# Shaping a minibinder against a Hymenobacter DUF4123 protein

The target is a DUF4123 domain-containing protein from Hymenobacter, and the sequence used here may be just one domain of it. Its binding site consists of neighbouring strands and the loops around them.

Target sequence: MTPDPPVAYTLSLIDAALRTVGPHCLADEHVFVLDKELSAPFYHRFVLANPRPTQLMAWFEVVTSGMSFYLDRSAEIPEWSYNWIRDNPKAFQEEIRLLFSSHILVEHQGTRTVLRLFGSEGVQLRQYTFTQGLVLNLFRQRCFKLYPPLFS

Starting minibinder, 69 residues: RRRRRRRRELSEREKRLVELIADFMRRLNEDDATDEVVQVLAKILLKGGGDVVEVSYGDDKPRIEFIRD

In silico complex, binder last:
């Protein structure tokens, strides 16, 4: 299957970022698995291969208009449009590299999820906040888990 | 063999991590989830090496649970 040009270009940048964090590539099904049932030239979905309980679940979608990255049970990293990716390929690759190589602190509070990316020295590099539905539980219990990098 | 029962105890490293987290949690005022508090927690958890530890804080008493494969 030959991906449409925007999809192919975006995948090439993701693959390049992946190759910078270790001996990994998108063609290696031990890293990410292409969902052959859902994928088409205009849509590619990759899912982390064989995730374990101590590993943060990750998957991503690339379409002709852009891509989305997902971590944990429900957290969507803000979608990157193809126009932005095309105009900012180095910045896009850096964002992807950070998702692959950072320690990730996952915080859950009700339907709210906060993902914080940390370097090994404890410096916060990025933060993403997601909410499913209305957040009405300001006093609900907060749960934190720090996961090792997806790849190294 | 009797080794299986012994593996249920926390290692000395794990005990030290639990003590650090517990000491930090005792100082928290429950409603202030500031970025500073989360940063300190992250640094403590980073000292846990490769372990994934769930720390729960809020309405109930703090809980610390090791996640294992």
């Amino acid at each position: 299957m030959t991906p449409d040009p925007p999809v192919a270009y975006t995948l090439s940048l993701i693959d390049a970022a992946l190759r910078t964090v270790g001996p990994h590539c998108l063609a290696d099904e031990h890293v990410f698995v292409l969902d052959k049932e859902l994928s088409a030239p205009f849509y590619h979905r990759f899912v982390l291969a064989n995730p374990r309980p101590t590993q943060l679940m990750a998957w991503f979608e690339v379409v002709t208009s852009g891509m989305s990255f997902y971590l944990d049970r429900s957290a969507e990293i803000p979608e990157w449009s193809y126009n932005w990716i095309r105009d900012n390929p180095k910045a896009f690759q850096e964002e992807i590299r950070l998702l692959f190589s950072s320690h990730i602190l996952v915080e859950h509070q009700g339907t709210r999820t906060v993902l914080r990316l940390f370097g090994s020295e404890g410096v916060q590099l990025r933060q993403y906040t997601f909410t499913q539905g209305l957040v009405l539980n300001l006093f609900r219990q907060r749960c934190f888990k720090l996961y090792p990098p997806l790849f190294s | 063999r009797r080794r299986r029962r012994r593996r249920r105890e926390l290692s000395e490293r794990e005990k030290r991590l639990v003590e650090l987290i517990a000491d930090f949690m005792r100082r928290l005022n429950e409603d202030d989830a500031t970025d500073e508090v989360v940063q300190v927690l992250a640094k403590i958890l980073l000292k846990g090496g490769g372990d994934v530890v769930e720390v729960s804080y809020g309405d109930d008493k703090p809980r610390i649970e090791f996640i294992r494969d």

The binder's second helix lies across target His103, Arg116, Phe118, Phe144 and Leu146. Its first strand pairs with the target strand carrying Phe144, and its C-terminal tail reaches the target loop from Arg52 to Thr54.

All structures here, and all verdicts on whether binding rises, falls or holds, are computed rather than measured. Each design adds mutations to the working design, the best one so far, and is compared with it. Residues belong to the binder unless marked as the target's.

## The second helix and the tail

Design 1 carries V38I, V52A and V55I. Val38, in the second helix, rests on target Arg116 and Phe144. The loop residue Val52 touches target Thr54 and Tyr147, and Val55 pairs its backbone with target Phe144.

Computed binding goes up, and this becomes the working design. Ile38 reaches target Leu105, Arg116 and Phe118, while Ala52 and Ile55 keep the old contacts. Val53 gains a backbone hydrogen bond to target Leu146, and Glu54 a hydrogen bond to target Tyr147. Fuller hydrophobic packing and better strand pairing may both contribute.

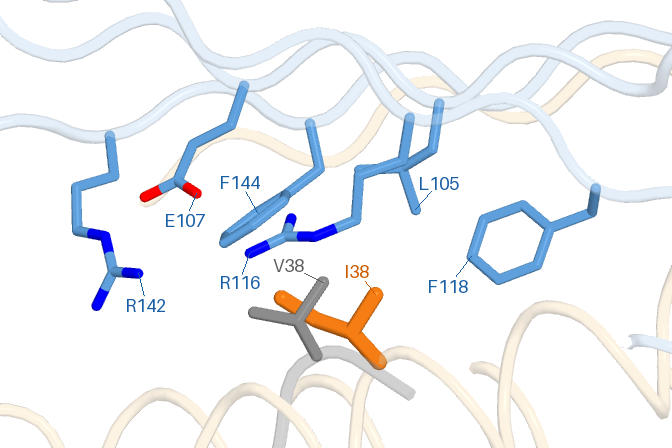
V38I beside target Leu105, Arg116, Phe118 and Phe144, with the old side chain gray, the new one orange and target residues blue. Dashes in these pictures mark polar contacts in a single prediction; some don't hold up in repeat predictions, and the text doesn't count them.

Design 2 combines I38Y, G50V, I55V and D69W. Ile38 and Ile55 sit as just described, and Gly50 grazes target Thr54 and Pro148. In the tail, Asp69 forms a salt bridge with target Arg52 and hydrogen bonds with target Thr54.

It ranks far lower. No reliable bound structure emerges, so crowding by tyrosine and loss of the tail's polar bonds are only possible explanations.

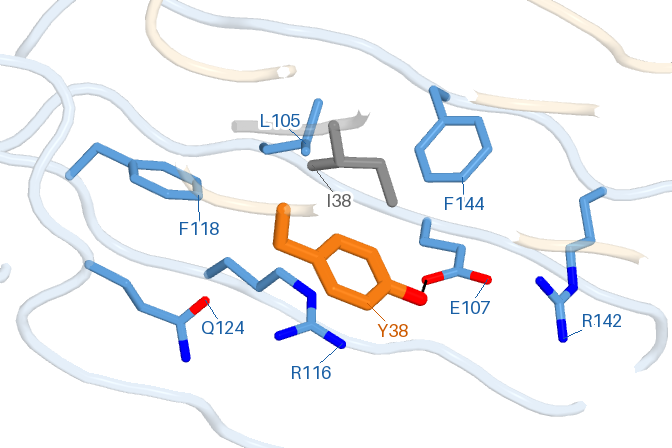
I38Y among target Leu105, Arg116, Phe118 and Phe144.

Design 3 makes N29D, A42V, D51N and D69V. Asn29 has no lasting target contact, Ala42 lies against target Phe118, Asp51 brushes target Leu146 and Pro148, and Asp69 holds target Arg52 and Thr54.

Computed binding drops sharply. Val42 still meets target Phe118, but Val69 merely rests on target Thr54, without the salt bridge or hydrogen bonds. Losing the carboxylate is a plausible cause, although the helix also loses contact with target Leu105.

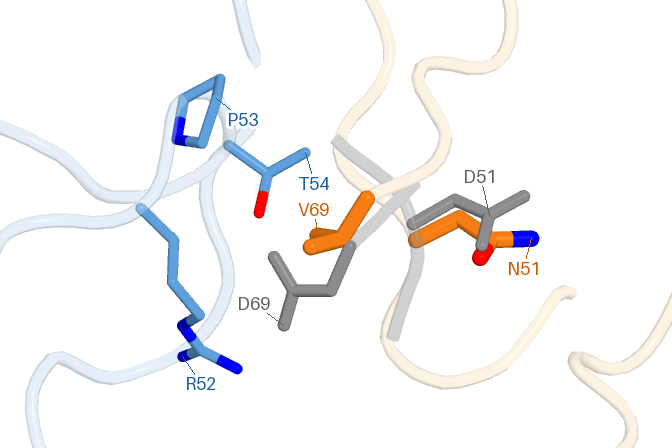
D69V and D51N, shown with target Arg52, Pro53 and Thr54.

Design 4 introduces Q39R, L46I and Y57L. On the helix, Gln39 has no steady partner and Leu46 touches target His103 and Gly122. Tyr57, just past the first strand, shares a backbone hydrogen bond with target Arg142.

The design ranks higher, and all three mutations are carried forward. Ile46 settles against target His103, Phe118 and Ser120. Leu57 keeps the backbone bond and adds packing with target Arg142 and Phe144, while Arg39 only skims target Phe118 and Gln124. The aliphatic side chains may cover the target's aromatic rings better, though no mutation is tested alone.

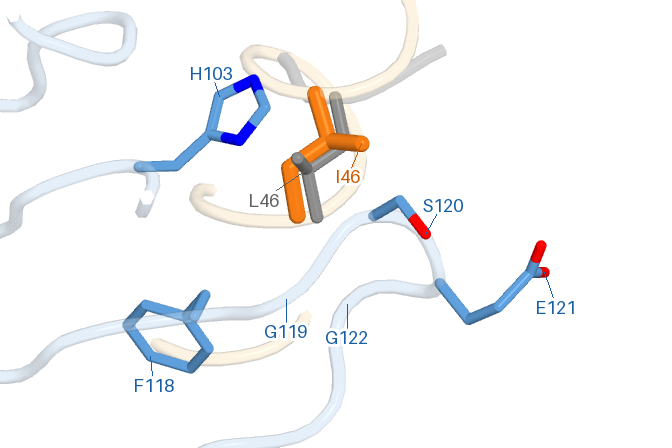
L46I next to target His103, Phe118, Ser120 and Gly122.

## The paired strands and the patch around target Leu146

Design 5 has R5A, L45F, I55V and R68H. Arg5 has no regular partner, the helix residue Leu45 leans on target Leu146, Ile55 pairs with target Phe144, and Arg68 lightly touches target Pro53 and Thr54.

A large fall in computed binding follows. Phe45 keeps target Leu146 and adds target Tyr147, and Val55 retains the backbone bond, so the contacts do not explain the loss.

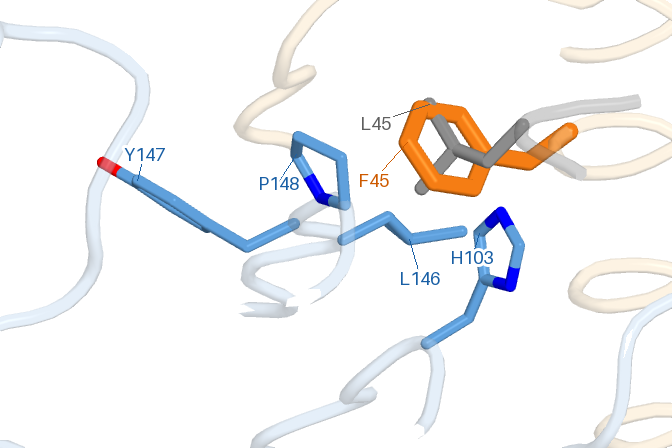
L45F near target His103, Leu146 and Tyr147.

Design 6 tries R2K, E54L and R63L. Neither arginine steadily contacts the target. Glu54, on the first strand, lies along target Lys145 and Tyr147 and hydrogen bonds to the tyrosine.

This one ranks much lower. Leu54 keeps only target Lys145, and Met25 in the first helix leaves target Phe144. Leucine can neither form the side-chain hydrogen bond nor complement the lysine's charge, which may account for part of the drop.

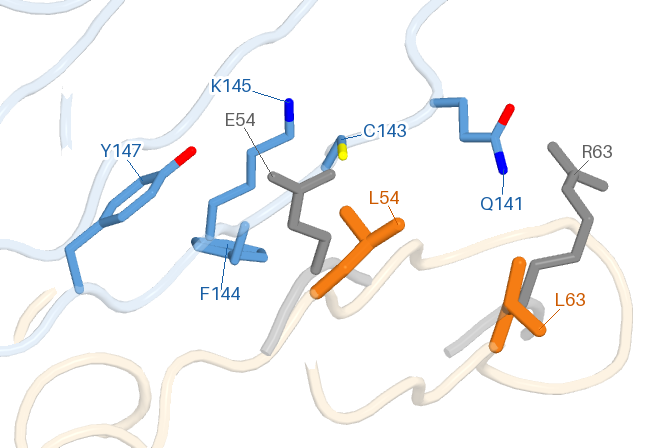
E54L and R63L, with target Cys143, Lys145 and Tyr147.

Design 7 brings together S11T, A42G, L45I and A52P. Ser11 has no steady contact, Ala42 meets target Phe118, Leu45 meets target Leu146, and Ala52 touches target Thr54 and Tyr147.

Computed binding goes down steeply. Gly42 hardly reaches target Phe118 and Pro52 loses target Tyr147, while Ile45 stays on target Leu146. Glycine removes a packing methyl group and tends to loosen helices, and proline may strain the approach to the strand.

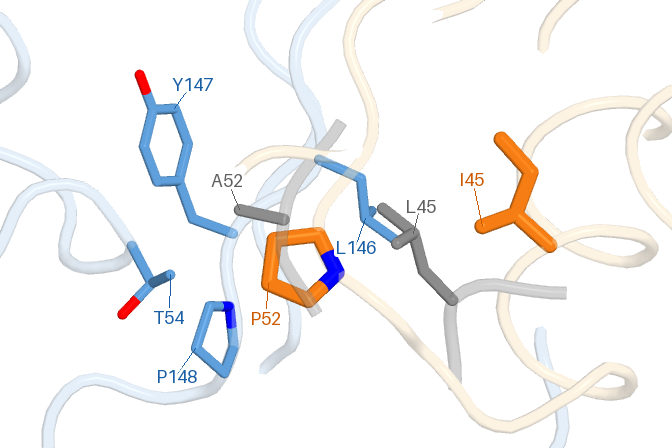
A52P and L45I by target Thr54, Leu146 and Tyr147.

In design 8 the mutations are R5W, R7Q, L45F and E54K. Arg5 lacks a steady partner, Arg7 grazes target Thr54, Leu45 covers target Leu146, and Glu54 engages target Lys145 and Tyr147.

The result ranks far below the working design. Trp5 finds target Lys145 and Tyr147, and Phe45 remains on target Leu146. Lys54 lies against target Cys143 and Lys145 without the tyrosine hydrogen bond. Placing two positive charges together is probably unfavorable, consistent with a preference for glutamate here.

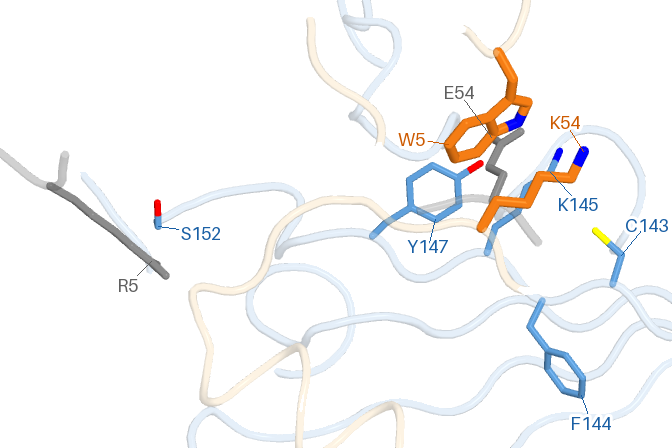
E54K and R5W around target Cys143, Lys145 and Tyr147.

Design 9 contains L45I, S56N and L57F. Leu45 sits on target Leu146, Ser56 skims target Gln141 through Cys143, and Leu57 contacts target Arg142 and Phe144.

Computed binding is essentially unchanged, and the working design stays. Ile45 preserves its contact. Phe57 keeps target Phe144 but gives up the backbone bond to target Arg142, while Arg39 gains packing with target Gln124. Small gains and losses may cancel.

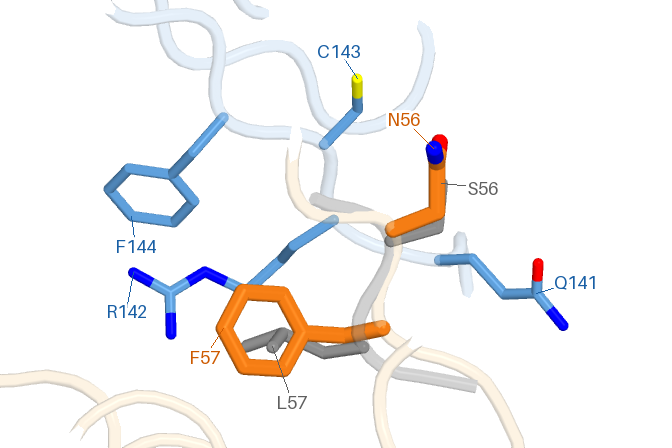
L57F and S56N along target Gln141, Arg142, Cys143 and Phe144.

Design 10 makes L45W, S56W and G58Y. Leu45 and Ser56 start from the same contacts, and the loop residue Gly58 just reaches target Gln141.

It ranks about level and is not adopted. Trp45 spreads over target His103, Ile104, Leu146 and Tyr147, Trp56 meets target Cys143, and Tyr58 meets target Gln141. There seems to be room for large rings, but the added contact brings no predicted net benefit.

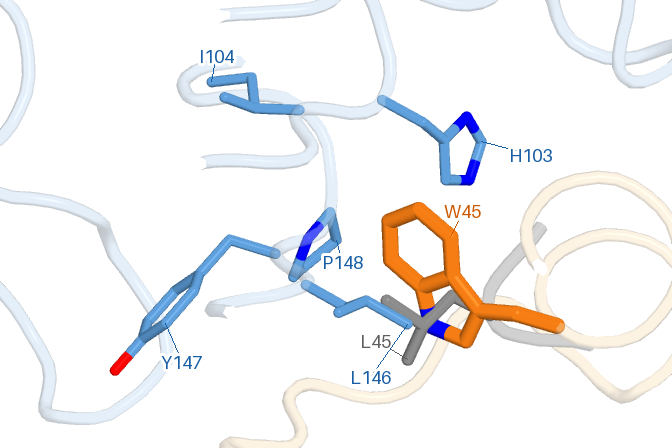
L45W with target His103, Ile104, Leu146 and Tyr147.

## The helices over target Phe118 and Phe144

Design 11 carries R7D, M25G, K43I and R63G. Arg7 brushes target Thr54, Met25 rests on target Phe144, Lys43 lies against target Gly122, and Arg63 has no lasting contact.

Computed binding falls a long way. Ile43 keeps target Gly122, but Gly25 leaves the interface and Ile38 loses target Arg116. Removing methionine plausibly both uncovers the target's ring and destabilizes the first helix.

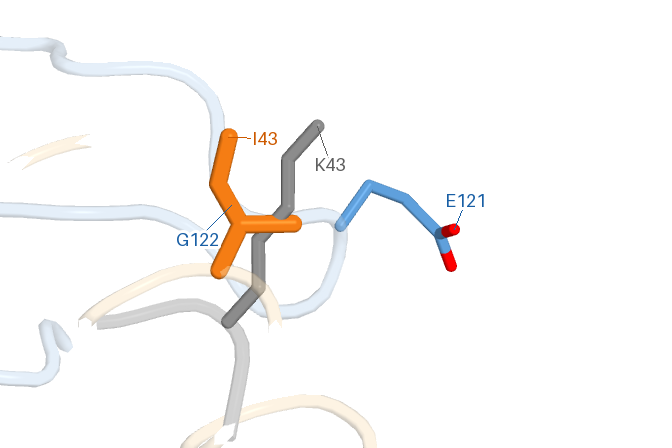
K43I beside target Glu121 and Gly122.

Design 12 combines R5N, A42G and G50A. Arg5 has no steady partner, Ala42 sits on target Phe118, and Gly50 grazes target Thr54 and Pro148.

It ranks lower. Gly42 makes only glancing contact with target Leu105 and Phe118. As in design 7, Met25 loses target Phe144 and Ile38 loses target Leu105. The repeated pattern suggests that alanine helps seat the helix, though other mutations accompany A42G both times.

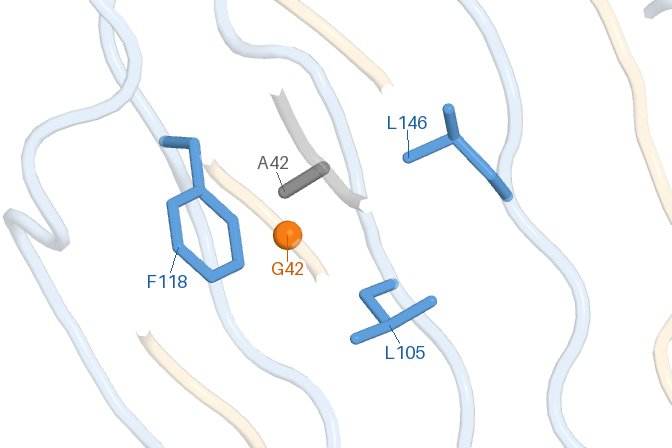
A42G near target Leu105, Phe118 and Leu146.

## The first strand and its flanking loops

Design 13 introduces R5V, D51P, S56N and R68E. Arg5 has no steady contact, and the others touch only lightly: Asp51 at target Leu146 and Pro148, Ser56 at target Gln141 through Cys143, and Arg68 at target Pro53 and Thr54.

Computed binding rises, and all four mutations enter the working design. The new residues remain peripheral. Elsewhere, Lys47 gains a salt bridge with target Glu121, Arg39 meets target Gln124 and Glu54 meets target Cys143, while some contacts with target Leu105 and Tyr147 disappear, including the Glu54 hydrogen bond. Proline may stiffen the loop before the strand, but the contacts offer no clear explanation.

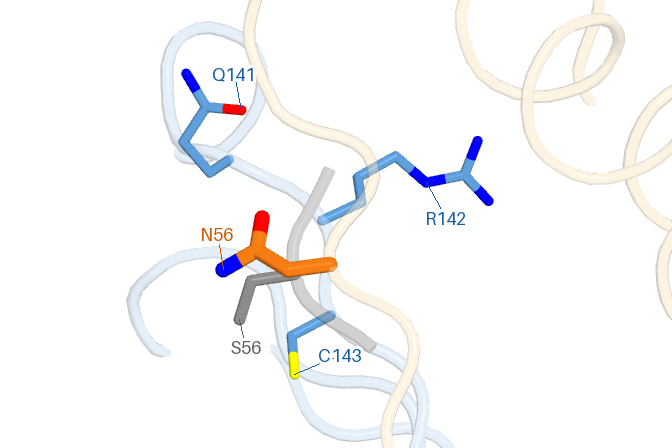
S56N opposite target Gln141, Arg142 and Cys143.

Design 14 has L17M, L45I and G58N. Leu17, in the first helix, has no regular target contact. Leu45 touches target Leu146, and Gly58 skims target Gln141.

The design ranks much lower. Asn58 contacts target Gln141 and hydrogen bonds to the backbone of target Arg142, yet Met25, Ile38 and Val53 lose packing with target Phe144, Arg116 and Leu146, respectively. Since design 9 tolerates L45I, a change in the binder's core or loop shape is the likelier cause.

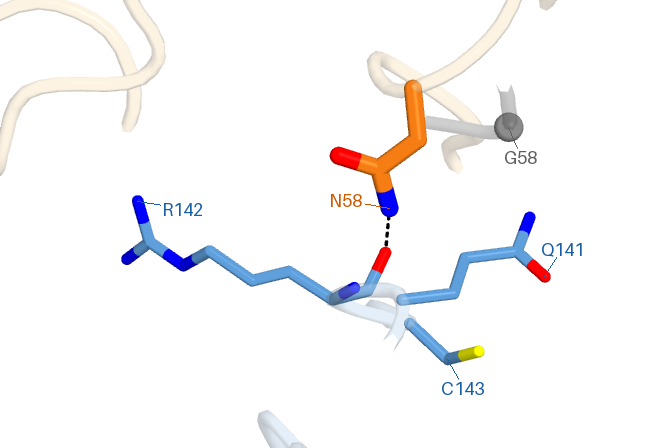
G58N alongside target Gln141, Arg142 and Cys143.

Design 15 tries R39V, A52I, I55Q and D69W. Arg39 lies on target Phe118 and Gln124, Ala52 touches target Thr54, Ile55 pairs with target Phe144, and Asp69 bonds to target Arg52 and Thr54.

Computed binding goes down heavily, and the binder cannot be placed with confidence. Tryptophan cannot reproduce the aspartate's salt bridge, and a polar residue at position 55 may also disturb packing around the strand.

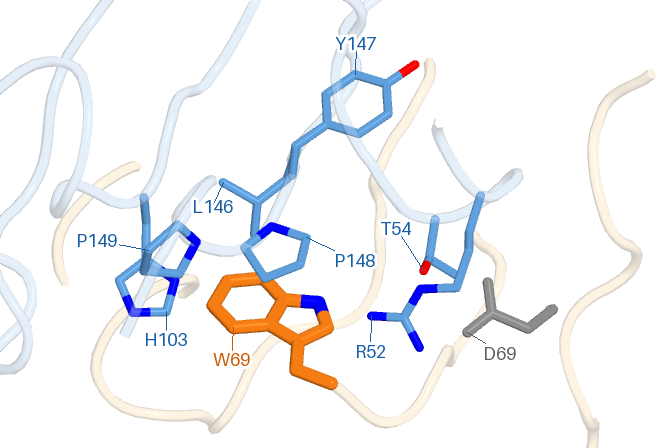
D69W, laid onto the earlier design's pose, with target Arg52 and Thr54.

Design 16 makes L17M, F24A and G58N. Neither Leu17 nor Phe24, both in the first helix, steadily touches the target, and Gly58 grazes target Gln141.

It falls far down the ranking. Asn58 only brushes target Gln141, and Met25 and Val53 again lose their packing. Removing a large ring may hollow out the binder's core, but the two mutations shared with design 14 could also be responsible.

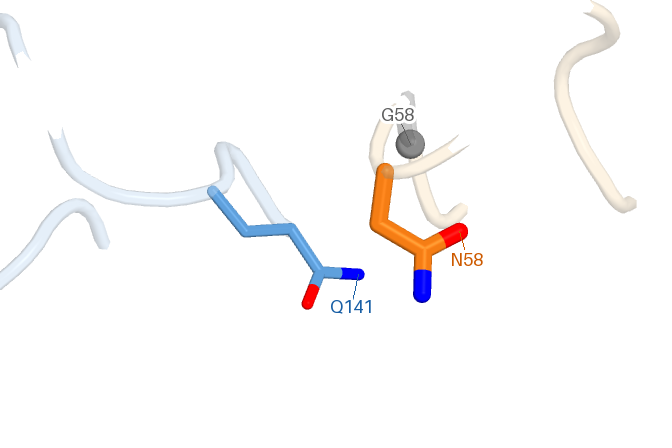
G58N next to target Gln141.

Design 17 contains A52H, V53L and L57F. Ala52 rests on target Thr54. Val53 both packs and pairs its backbone with target Leu146, and Leu57 does the same with target Arg142 while also touching target Phe144.

The drop in computed binding is large, with no dependable structure to inspect. Because design 9 tolerates L57F, suspicion falls on positions 52 and 53, where larger side chains might disrupt the start of the strand.

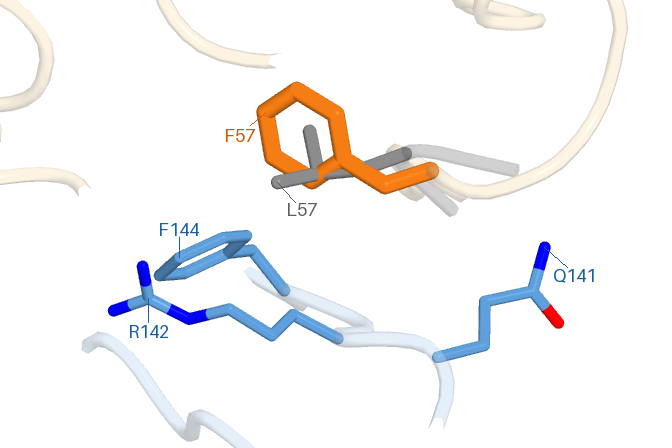
L57F by target Gln141, Arg142 and Phe144.

Design 18 carries L45A, L57F and D59A. Leu45 covers target Leu146, Leu57 holds target Arg142 and Phe144, and Asp59 lightly touches target Gln141.

It ranks far lower, and its position on the target is uncertain. Alanine may be too short to cover target Leu146, perhaps compounded by the loss of a backbone bond seen earlier with Phe57.

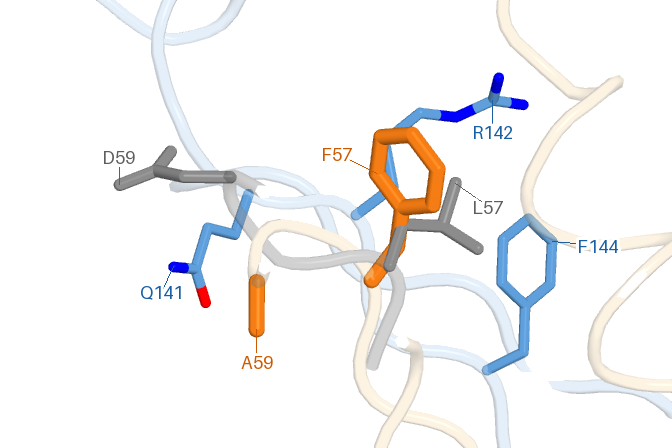
L57F and D59A, with target Gln141, Arg142 and Phe144.

## The whole interface

Design 13 is the best overall, ranking far above the start with a confidently predicted interface. It accumulates R5V, V38I, Q39R, L46I, D51P, V52A, V55I, S56N, Y57L and R68E.

Final sequence: RRRRVRRRELSEREKRLVELIADFMRRLNEDDATDEVIRVLAKILIKGGGPAVEINLGDDKPRIEFIED

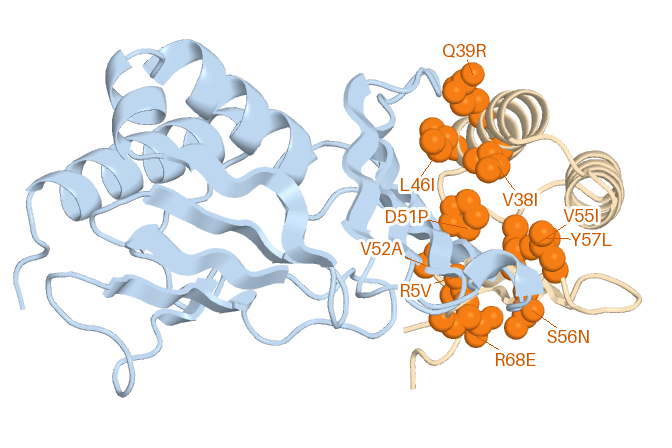
The final complex, with the target pale blue, the binder pale orange and side chains that differ from the start as orange spheres.

The predictions favor a mostly aliphatic face over target Phe118, Phe144 and Leu146: methionine at 25, isoleucine at 38 and 46, alanine at 42, and leucine at 45 and 57. Isoleucine or tryptophan at 45 is tolerated in some combinations. Beside this face, Val53, Ile55 and Leu57 pair their backbones with target Leu146, Phe144 and Arg142, with a small Ala52 leading into the strand.

Around the rim they favor complementary charges: Asp35 with target Arg116, Lys47 with target Glu121, Glu54 beside target Lys145, and Asp69 with target Arg52, where it also hydrogen bonds to target Thr54.

They disfavor designs that put glycine at 25 or 42, replace Glu54 or Asp69, shrink Leu45 to alanine, or alter the first helix's hydrophobic residues. Each of these warnings rests on mutations made in groups, and added contact alone does not ensure better computed binding.